# Reshaping a nanobody against a bacterial NIPSNAP protein

The surface this nanobody covers is a patch of β-strands and neighbouring helices, mixing charged and hydrophobic side chains, on a bacterial NIPSNAP domain-containing protein. Everything said here about structure and binding comes from computation, with nothing measured.

Target sequence: MDWGLHERKEGAMIVELRTYRLKAGCCEAFLEAFRAKSMPAHAEIGMKIAGPWVSLEEPDTFFFMRGFPDMESREPMKAKFYEGELWKRELEAQLMPMIVSYEVVLVEMREDGVKWT

Starting nanobody: QVQLVESGGGSVQAGGSLRLSCVASGDIDRLEVMGWFRQAPGKEREGVAALNVHFKSTYYADSVKGRFTVSLDNAKNTVYLQMNSLKPEDTALYYCAAAGIFNPNYFGEEYVNYWGQGTQVTVSA

Here is the predicted structure of the unmutated complex.
């Protein structure tokens, strides 16, 4: 067995735990755009997504995880999305009016700790 | 751990301008929002301006809209508050603040994870 071929499988990844609180009644519309547009654009850039999950406790609240191979790649990859035409021409205007607030918590985890889409 | 260090405070006559600076260091990759609070004598500390560090959306308190501008220099990890058309009511201790919660319509103390030591701004009539 060639151990050299497996070195990259052991890498930890950097994950954003993201909580979104939305304006009343906006969760379905937000998640429709998130699944149809945000998630494919993230995948194109190489950012991993787990979720979304809707809160059982708070109305119009959902969670997701956004994963990066390391801390150094996080800001450049996010910049590709937020400076990209999809965000600037479409998603910012569509999504931001529905947001009350969001929170980001950074963690380190193994890639196989969750099922990525 | 994040350190925030303010500078640029001082005294100015009404109608004047000042620019505050805040240099962030340490684990700054954890930050979502940088901004400014102020506390005038005998008043509660209030959020003045905030900026989302990723797509640069901003928040301003109604009392400063059109007069104050918050901005970020990513290369220097420095957030600025440009204060124009200053009024005696703007006299306060100004604090740099950093948070993990973004709200485009509100910036409250309960969001803040890291505080600067504050810099005094005094506006005389």
């Amino acid at each position: 067995m060639d151990w050299g071929l497996h070195e990259r499988k052991e890498g930890a990844m950097i994950v954003e735990l993201r909580t979104y609180r939305l304006k009343a009644g906006c969760c379905e519309a937000f998640l429709e755009a998130f699944r149809a547009k945000s998630m494919p654009a993230h995948a194109e850039i190489g950012m991993k997504i787990a979720g979304p999950w809707v809160s059982l406790e708070e109305p119009d609240t959902f969670f997701f995880m956004r994963g990066f191979p390391d801390m150094e790649s996080r800001e450049p990859m996010k910049a590709k999305f937020y400076e990209g035409e999809l965000w600037k021409r479409e998603l910012e205007a569509q999504l931001m009016p529905m947001i009350v607030s969001y929170e980001v918590v950074l963690v380190e985890m193994r890639e196989d700790g969750v099922k990525w889409t | 751990q994040v350190q925030l260090v303010e500078s640029g405070g001082g005294s100015v006559q009404a109608g004047g301008s000042l620019r505050l600076s805040c240099v962030a260091s340490g684990d700054i990759d954890r930050l979502e929002v940088m901004g400014w609070f102020r506390q005038a004598p005998g008043k509660e500390r209030e959020g003045v301006a905030a900026l989302n560090v990723h797509f640069k959306s901003t928040y301003y308190a109604d009392s400063v809209k059109g007069r104050f501008t918050v901005s970020l220099d990513n290369a220097k990890n420095t957030v600025y508050l440009q204060m124009n058309s200053l009024k005696p009511e703007d006299t306060a201790l100004y604090y740099c603040a950093a948070a993990g919660i973004f709200n485009p319509n509100y910036f409250g103390e309960e969001y803040v994870n890291y505080w600067g030591q504050g810099t005094q701004v005094t506006v005389s009539a």

Residues are numbered sequentially along each chain, without an antibody numbering scheme. Mutations are always in the binder. Each variant is built on the incumbent, the best design so far, and replaces it only if predicted to bind better.

## 1. Asn52→Val + Phe55→Tyr + Gly100→Arg

In the binder's CDR2, Asn52 hydrogen-bonds to target Tyr102, and Phe55 rests against target Tyr82, Trp87 and Met96. In CDR3, Gly100 pairs its backbone with target Val104. Would you agree that this variant binds better?

The prediction disagrees: it binds far worse, with no reliable pose. Valine cannot make asparagine's side-chain hydrogen bond, but any of the three mutations could be responsible.

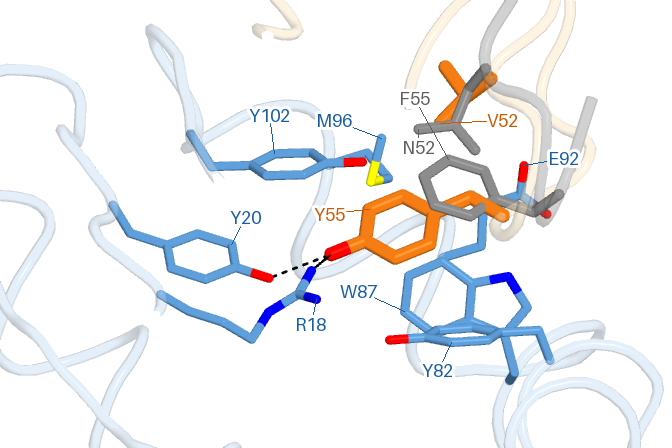
Phe55→Tyr and Asn52→Val near target Tyr82, Trp87 and Tyr102, with old side chains gray, new ones orange and target residues blue. The close-ups each come from a single predicted structure, whose polar contacts are dashed; the text goes by what most predictions agree on, which may be fewer bonds.

## 2. Glu32→Asp + Pro104→Ile

The binder's Glu32, in CDR1, forms salt bridges with target Arg74 and Lys78, while its Pro104, in CDR3, grazes target Ile99 and Val100. Keep this pair or toss it?

Toss it; predicted binding worsens sharply, and the pose becomes uncertain. Aspartate keeps the charge with less reach, though its effect cannot be separated from isoleucine's.

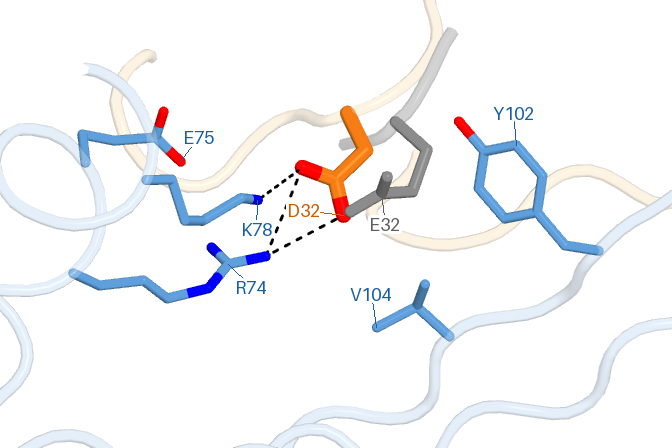
Glu32→Asp near target Arg74 and Lys78.

## 3. Pro104→Leu

Here the binder's Pro104, lightly touching target Ile99 and Val100, changes alone. Does leucine make the binder stickier?

No, it is predicted to be much less sticky, with no dependable placement. Proline's faint contacts do not explain so large a loss.

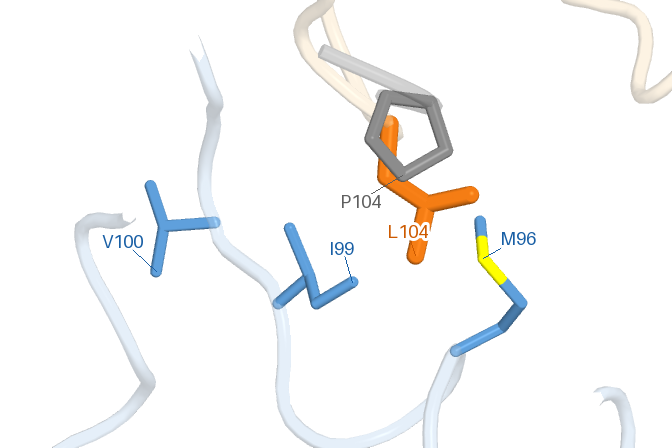
Pro104→Leu beside target Met96, Ile99 and Val100.

## 4. His54→Gln + Phe55→His + Ile101→Arg

The binder's His54 hydrogen-bonds to target Glu75 and Lys78, its Phe55 meets target Tyr82, Trp87 and Met96, and its Ile101 leans on target Glu103. Is it true that these mutations boost affinity?

It is false; computed affinity falls steeply, and no convincing pose emerges. Making two hydrophobic side chains polar may be the cost, but neither is tested alone.

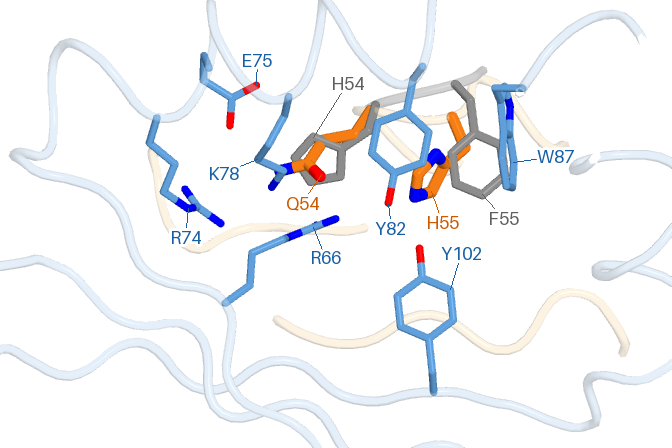
Phe55→His and His54→Gln, laid onto the incumbent's pose, near target Lys78, Tyr82 and Trp87.

## 5. Ile101→Ser

The binder's Ile101 lies against target Glu103. Is a small polar replacement harmful or helpful?

Harmful, the model suggests. Serine only brushes target Tyr102 and Glu103, and binder Arg30 loses touch with target Leu106. Isoleucine probably covers this strand in a way serine cannot.

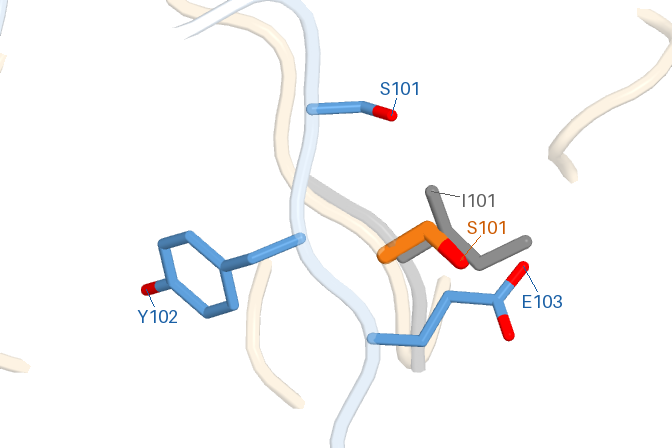
Ile101→Ser beside target Ser101, Tyr102 and Glu103.

## 6. Phe102→Leu

The binder's Phe102 presses against target Met96 and Tyr102, also pairing backbones with the latter. Would you agree that leucine binds better here?

The model disagrees, predicting far worse binding and no trustworthy pose. Both residues are hydrophobic, so the ring's size and flatness probably matter.

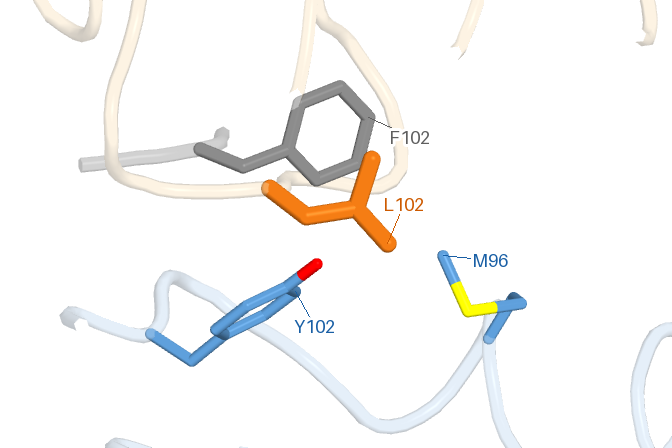
Phe102→Leu beside target Met96 and Tyr102.

## 7. Asp29→Tyr + Asn103→His

The binder's Asp29, in CDR1, touches target Met71 and bonds through its backbone to target Arg74. Its Asn103 contacts target Ser101 and hydrogen-bonds to the backbone of target Val100. Keep or toss?

Keep; predicted binding improves, and this becomes the incumbent. Both positions retain their contacts, and Tyr29 also reaches target Leu106, which binder Arg30 releases. Binder Ile101 and Pro104 gain contact with target Ser101 and Ile99, respectively, though binder Gly100 loses its backbone bond. Extra packing may explain the gain, but neither mutation can claim it alone.

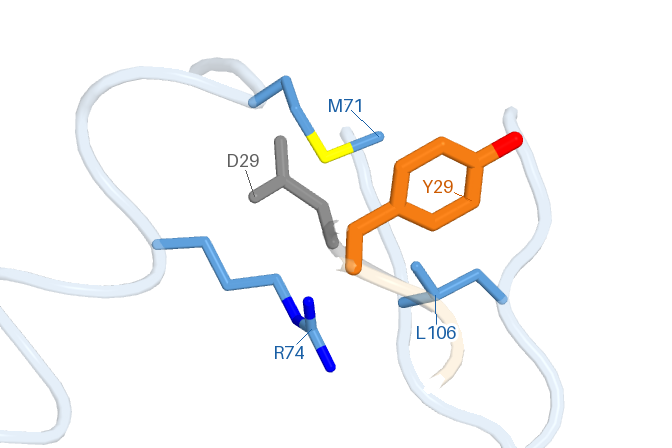
Asp29→Tyr near target Met71, Arg74 and Leu106.

## 8. His54→Glu + Phe55→Ile + Phe102→Tyr

The binder's His54 contacts target Lys78 and Tyr82, and its Phe55 and Phe102 both touch target Met96 and Tyr102. Does this trio make the binder stickier?

Yes, it is predicted to be stickier, and all three mutations carry forward. Glu54 forms salt bridges with target Arg18, Arg66 and Lys78 and hydrogen-bonds to target Tyr102. Ile55 fits against target Tyr82, Trp87 and Met96, while the binder's new Tyr102 preserves phenylalanine's contacts. Three positive partners plausibly outweigh repulsion from nearby target Glu16, although the credit cannot be divided here.

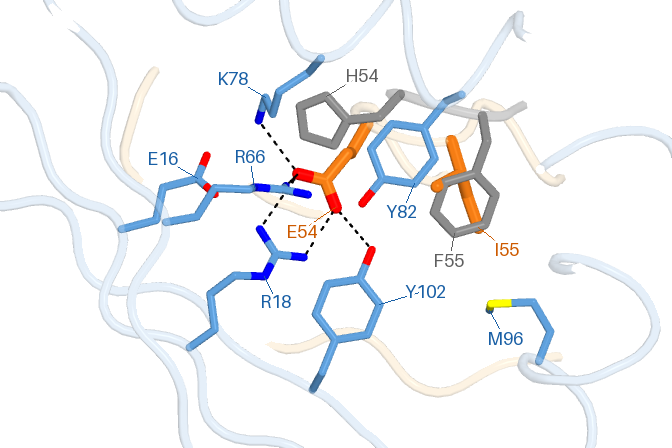
His54→Glu and Phe55→Ile near target Arg18, Arg66, Lys78 and Tyr82.

## 9. Glu54→Asn + Tyr102→Met

The binder's Glu54 engages target Arg18, Arg66 and Lys78, and its Tyr102 touches target Met96 and Tyr102. True or false: these replacements raise affinity?

False; predicted affinity drops a long way. Asn54 keeps only a hydrogen bond to target Lys78, and Met102 misses target Met96. Losing the charge, the ring or both could account for it.

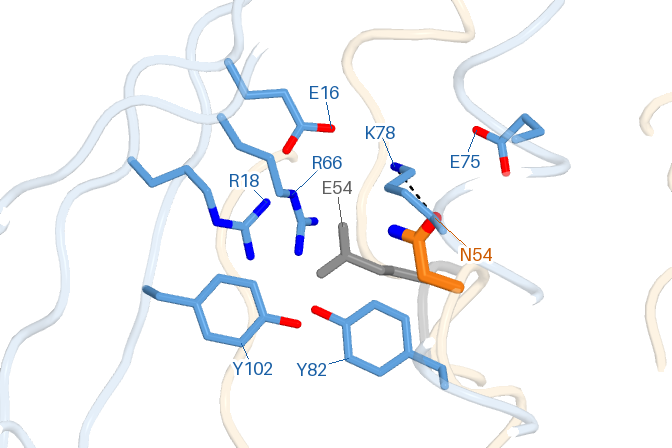
Glu54→Asn near target Arg18, Arg66 and Lys78.

## 10. Glu32→Arg + Asn52→Asp + Ile101→Leu

The binder's Glu32 now rests on target Val104, its Asn52 bonds to target Tyr102, and its Ile101 covers target Ser101 and Glu103. Are these mutations harmful or helpful?

Very harmful, by prediction. The old contacts survive and Arg32 adds a bond to the backbone of target Val104, but its positive charge sits near target Arg74. Binder Glu54 and His103 each lose a contact too. Repulsion is one plausible cause.

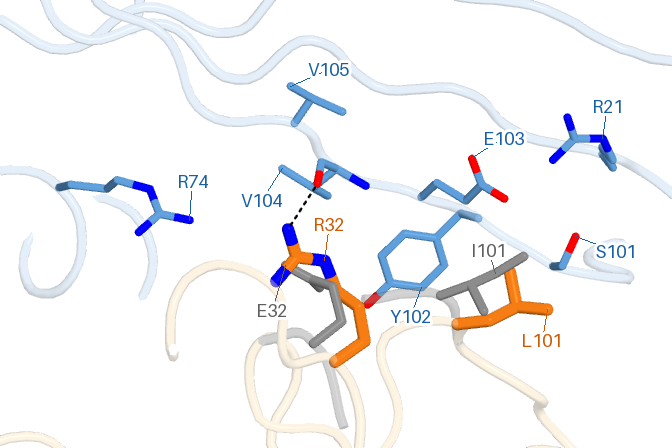
Ile101→Leu and Glu32→Arg near target Arg74, Glu103 and Val104.

## 11. Ile55→Tyr + Tyr102→Ile

The binder's Ile55 sits against target Tyr82, Trp87 and Met96, and its Tyr102 shares that methionine. Would you agree that exchanging their side chains improves binding?

The computation disagrees; binding is far worse. Tyr55 adds hydrogen bonds to target Tyr20 and Trp87, but Ile102 loses target Met96, and binder Ile101 and His103 slip off target Ser101. The new bonds apparently cannot make up for a looser CDR3.

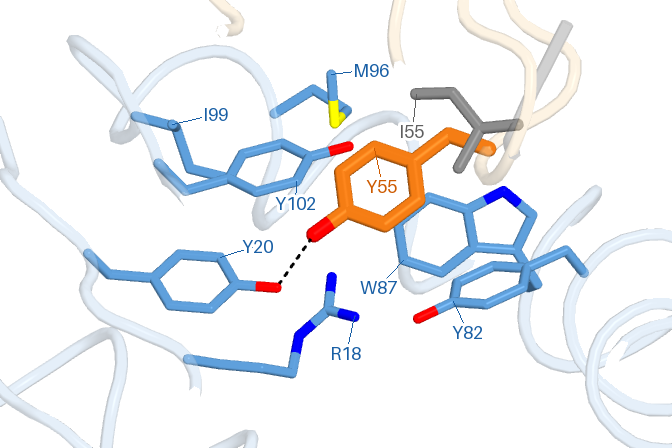
Ile55→Tyr among target Tyr20, Tyr82, Trp87 and Met96.

## 12. Ile55→Phe

Here the binder's Ile55, against target Tyr82, Trp87 and Met96, reverts to its starting residue. Keep or toss?

Toss; modelled binding worsens greatly. Phenylalanine retains those partners and adds target Tyr102, while binder Glu54 trades its hydrogen bond to that tyrosine for one to target Tyr82. The contacts do not clearly explain the loss, though a ring may crowd the remodelled interface. Isoleucine is favored in this setting.

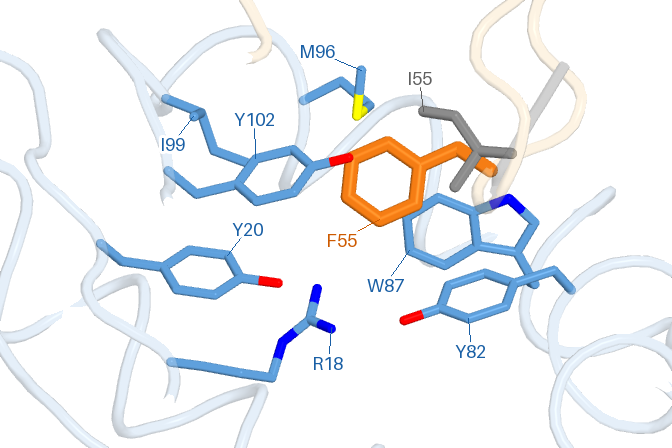
Ile55→Phe among target Tyr82, Trp87, Met96 and Tyr102.

## 13. Pro104→Tyr

The binder's Pro104 rests on target Ile99. Does tyrosine make the binder stickier?

Yes, the model finds it stickier, making it the incumbent. Tyr104 lies against target Met96 and Pro97 and pairs its backbone with target Val100, while binder Glu54 gains a bond to target Tyr82. Unlike proline, tyrosine has a backbone NH to donate. Leucine has one too and fared badly earlier, so the ring or the changed surroundings probably also matter.

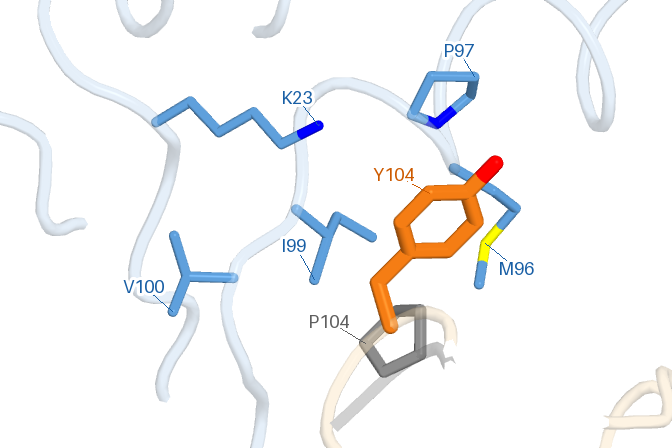
Pro104→Tyr near target Met96, Pro97 and Val100.

## 14. Tyr102→Ile + Tyr104→Trp

The binder's Tyr102 and Tyr104 both touch target Met96 and pair their backbones with the target strand. True or false: these mutations boost affinity?

False; expected affinity goes far down. Trp104 reproduces tyrosine's contacts, whereas Ile102 again misses target Met96, and binder His103 loses target Val100. Suspicion falls on position 102, though tryptophan is untested alone.

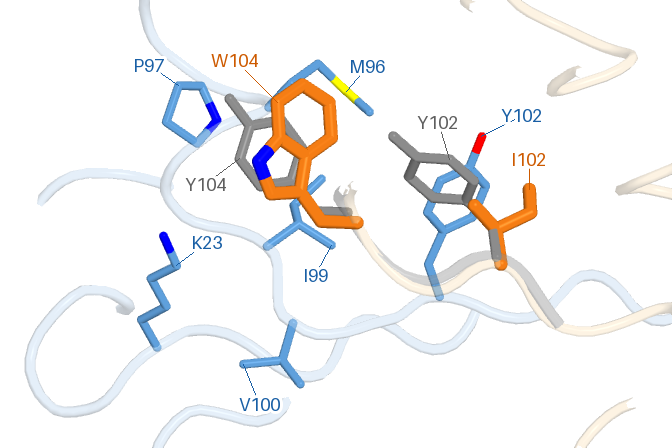
Tyr104→Trp and Tyr102→Ile near target Met96, Pro97 and Tyr102.

## 15. Tyr29→Ser + Ile55→Val + Tyr104→Leu

The binder's Tyr29 touches target Leu106, while its Ile55 and Tyr104 both reach target Met96. Is shrinking all three harmful or helpful?

Apparently harmful, as modelled. Ser29 gives up target Leu106 for a backbone bond to target Arg74, and Val55 falls short of target Met96. Leu104 keeps its backbone pairing but shifts from target Met96 and Pro97 to Ile99. Reduced hydrophobic coverage is the likely cost.

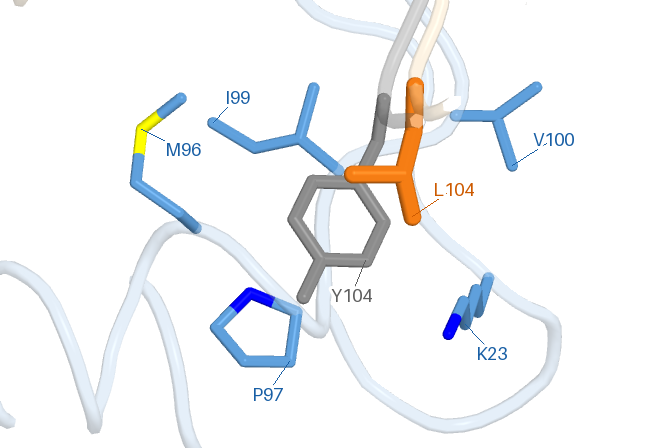
Tyr104→Leu near target Met96, Pro97 and Ile99.

## 16. Glu54→Gln + Gly100→Ile + Ile101→Tyr

The binder's Glu54 holds target Arg18, Arg66 and Lys78, its Gly100 skims target Glu103 and Val104, and its Ile101 covers target Ser101 and Glu103. Would you agree that this variant binds better?

The prediction disagrees; it binds much worse. Gln54 forms no salt bridges, Ile100 gains nothing, and Tyr101 loses target Ser101. Glutamine closely matches glutamate's shape, so the missing charge is a strong suspect, albeit not an isolated one.

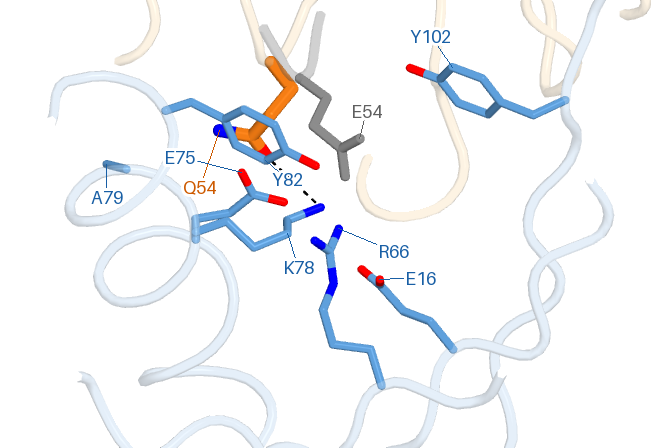
Glu54→Gln near target Arg66, Lys78 and Tyr82.

## 17. Tyr29→Phe

The binder's Tyr29 leans on target Leu106. Keep or toss a version without its hydroxyl?

Either; predicted binding is about unchanged, so the incumbent stays. Phenylalanine makes the same contact, suggesting that the hydroxyl contributes little.

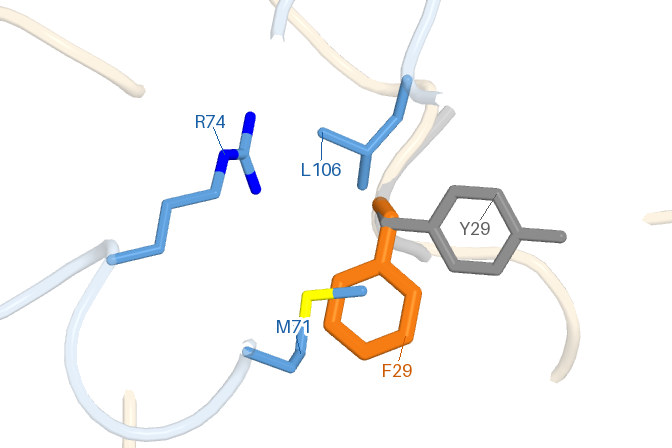
Tyr29→Phe near target Met71, Arg74 and Leu106.

## What this target wants

The best design is variant 13, carrying Asp29→Tyr + His54→Glu + Phe55→Ile + Phe102→Tyr + Asn103→His + Pro104→Tyr. It is predicted to bind far better than the start, with a confidently modelled interface.

Its sequence: QVQLVESGGGSVQAGGSLRLSCVASGDIYRLEVMGWFRQAPGKEREGVAALNVEIKSTYYADSVKGRFTVSLDNAKNTVYLQMNSLKPEDTALYYCAAAGIYHYNYFGEEYVNYWGQGTQVTVSA

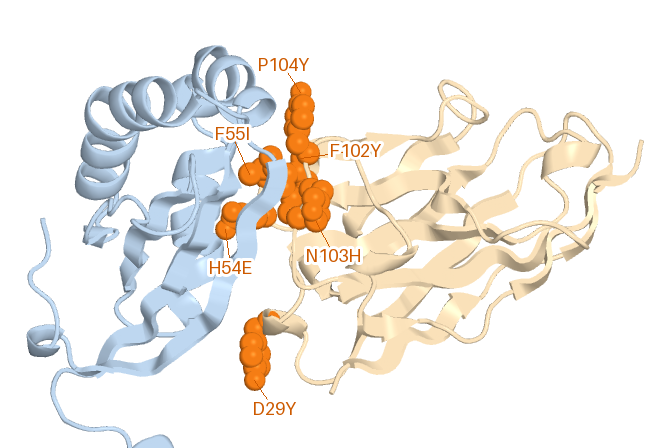
The whole final complex, with the target pale blue, the binder pale orange and side chains that differ from the start as orange spheres.

The predictions favor a CDR3 that pairs backbones with the target strand through binder positions 102 and 104. Both do best with aromatic rings against target Met96, and every non-aromatic replacement at 102 appears in a much poorer variant. Alongside them, binder Ile101 and His103 cover the strand.

In CDR2, the predictions favor glutamate at 54, facing target Arg18, Arg66 and Lys78, and isoleucine at 55, against target Tyr82, Trp87 and Met96, with Asn52 bonding to target Tyr102. In CDR1, either tyrosine or phenylalanine at 29 suits target Leu106.

They argue against serine at binder position 101 and, in the final setting, a ring at 55. Less certainly, since these mutations came with others, they disfavor neutralizing binder Glu54, shrinking binder Ile55, or placing a positive charge at 32 near target Arg74.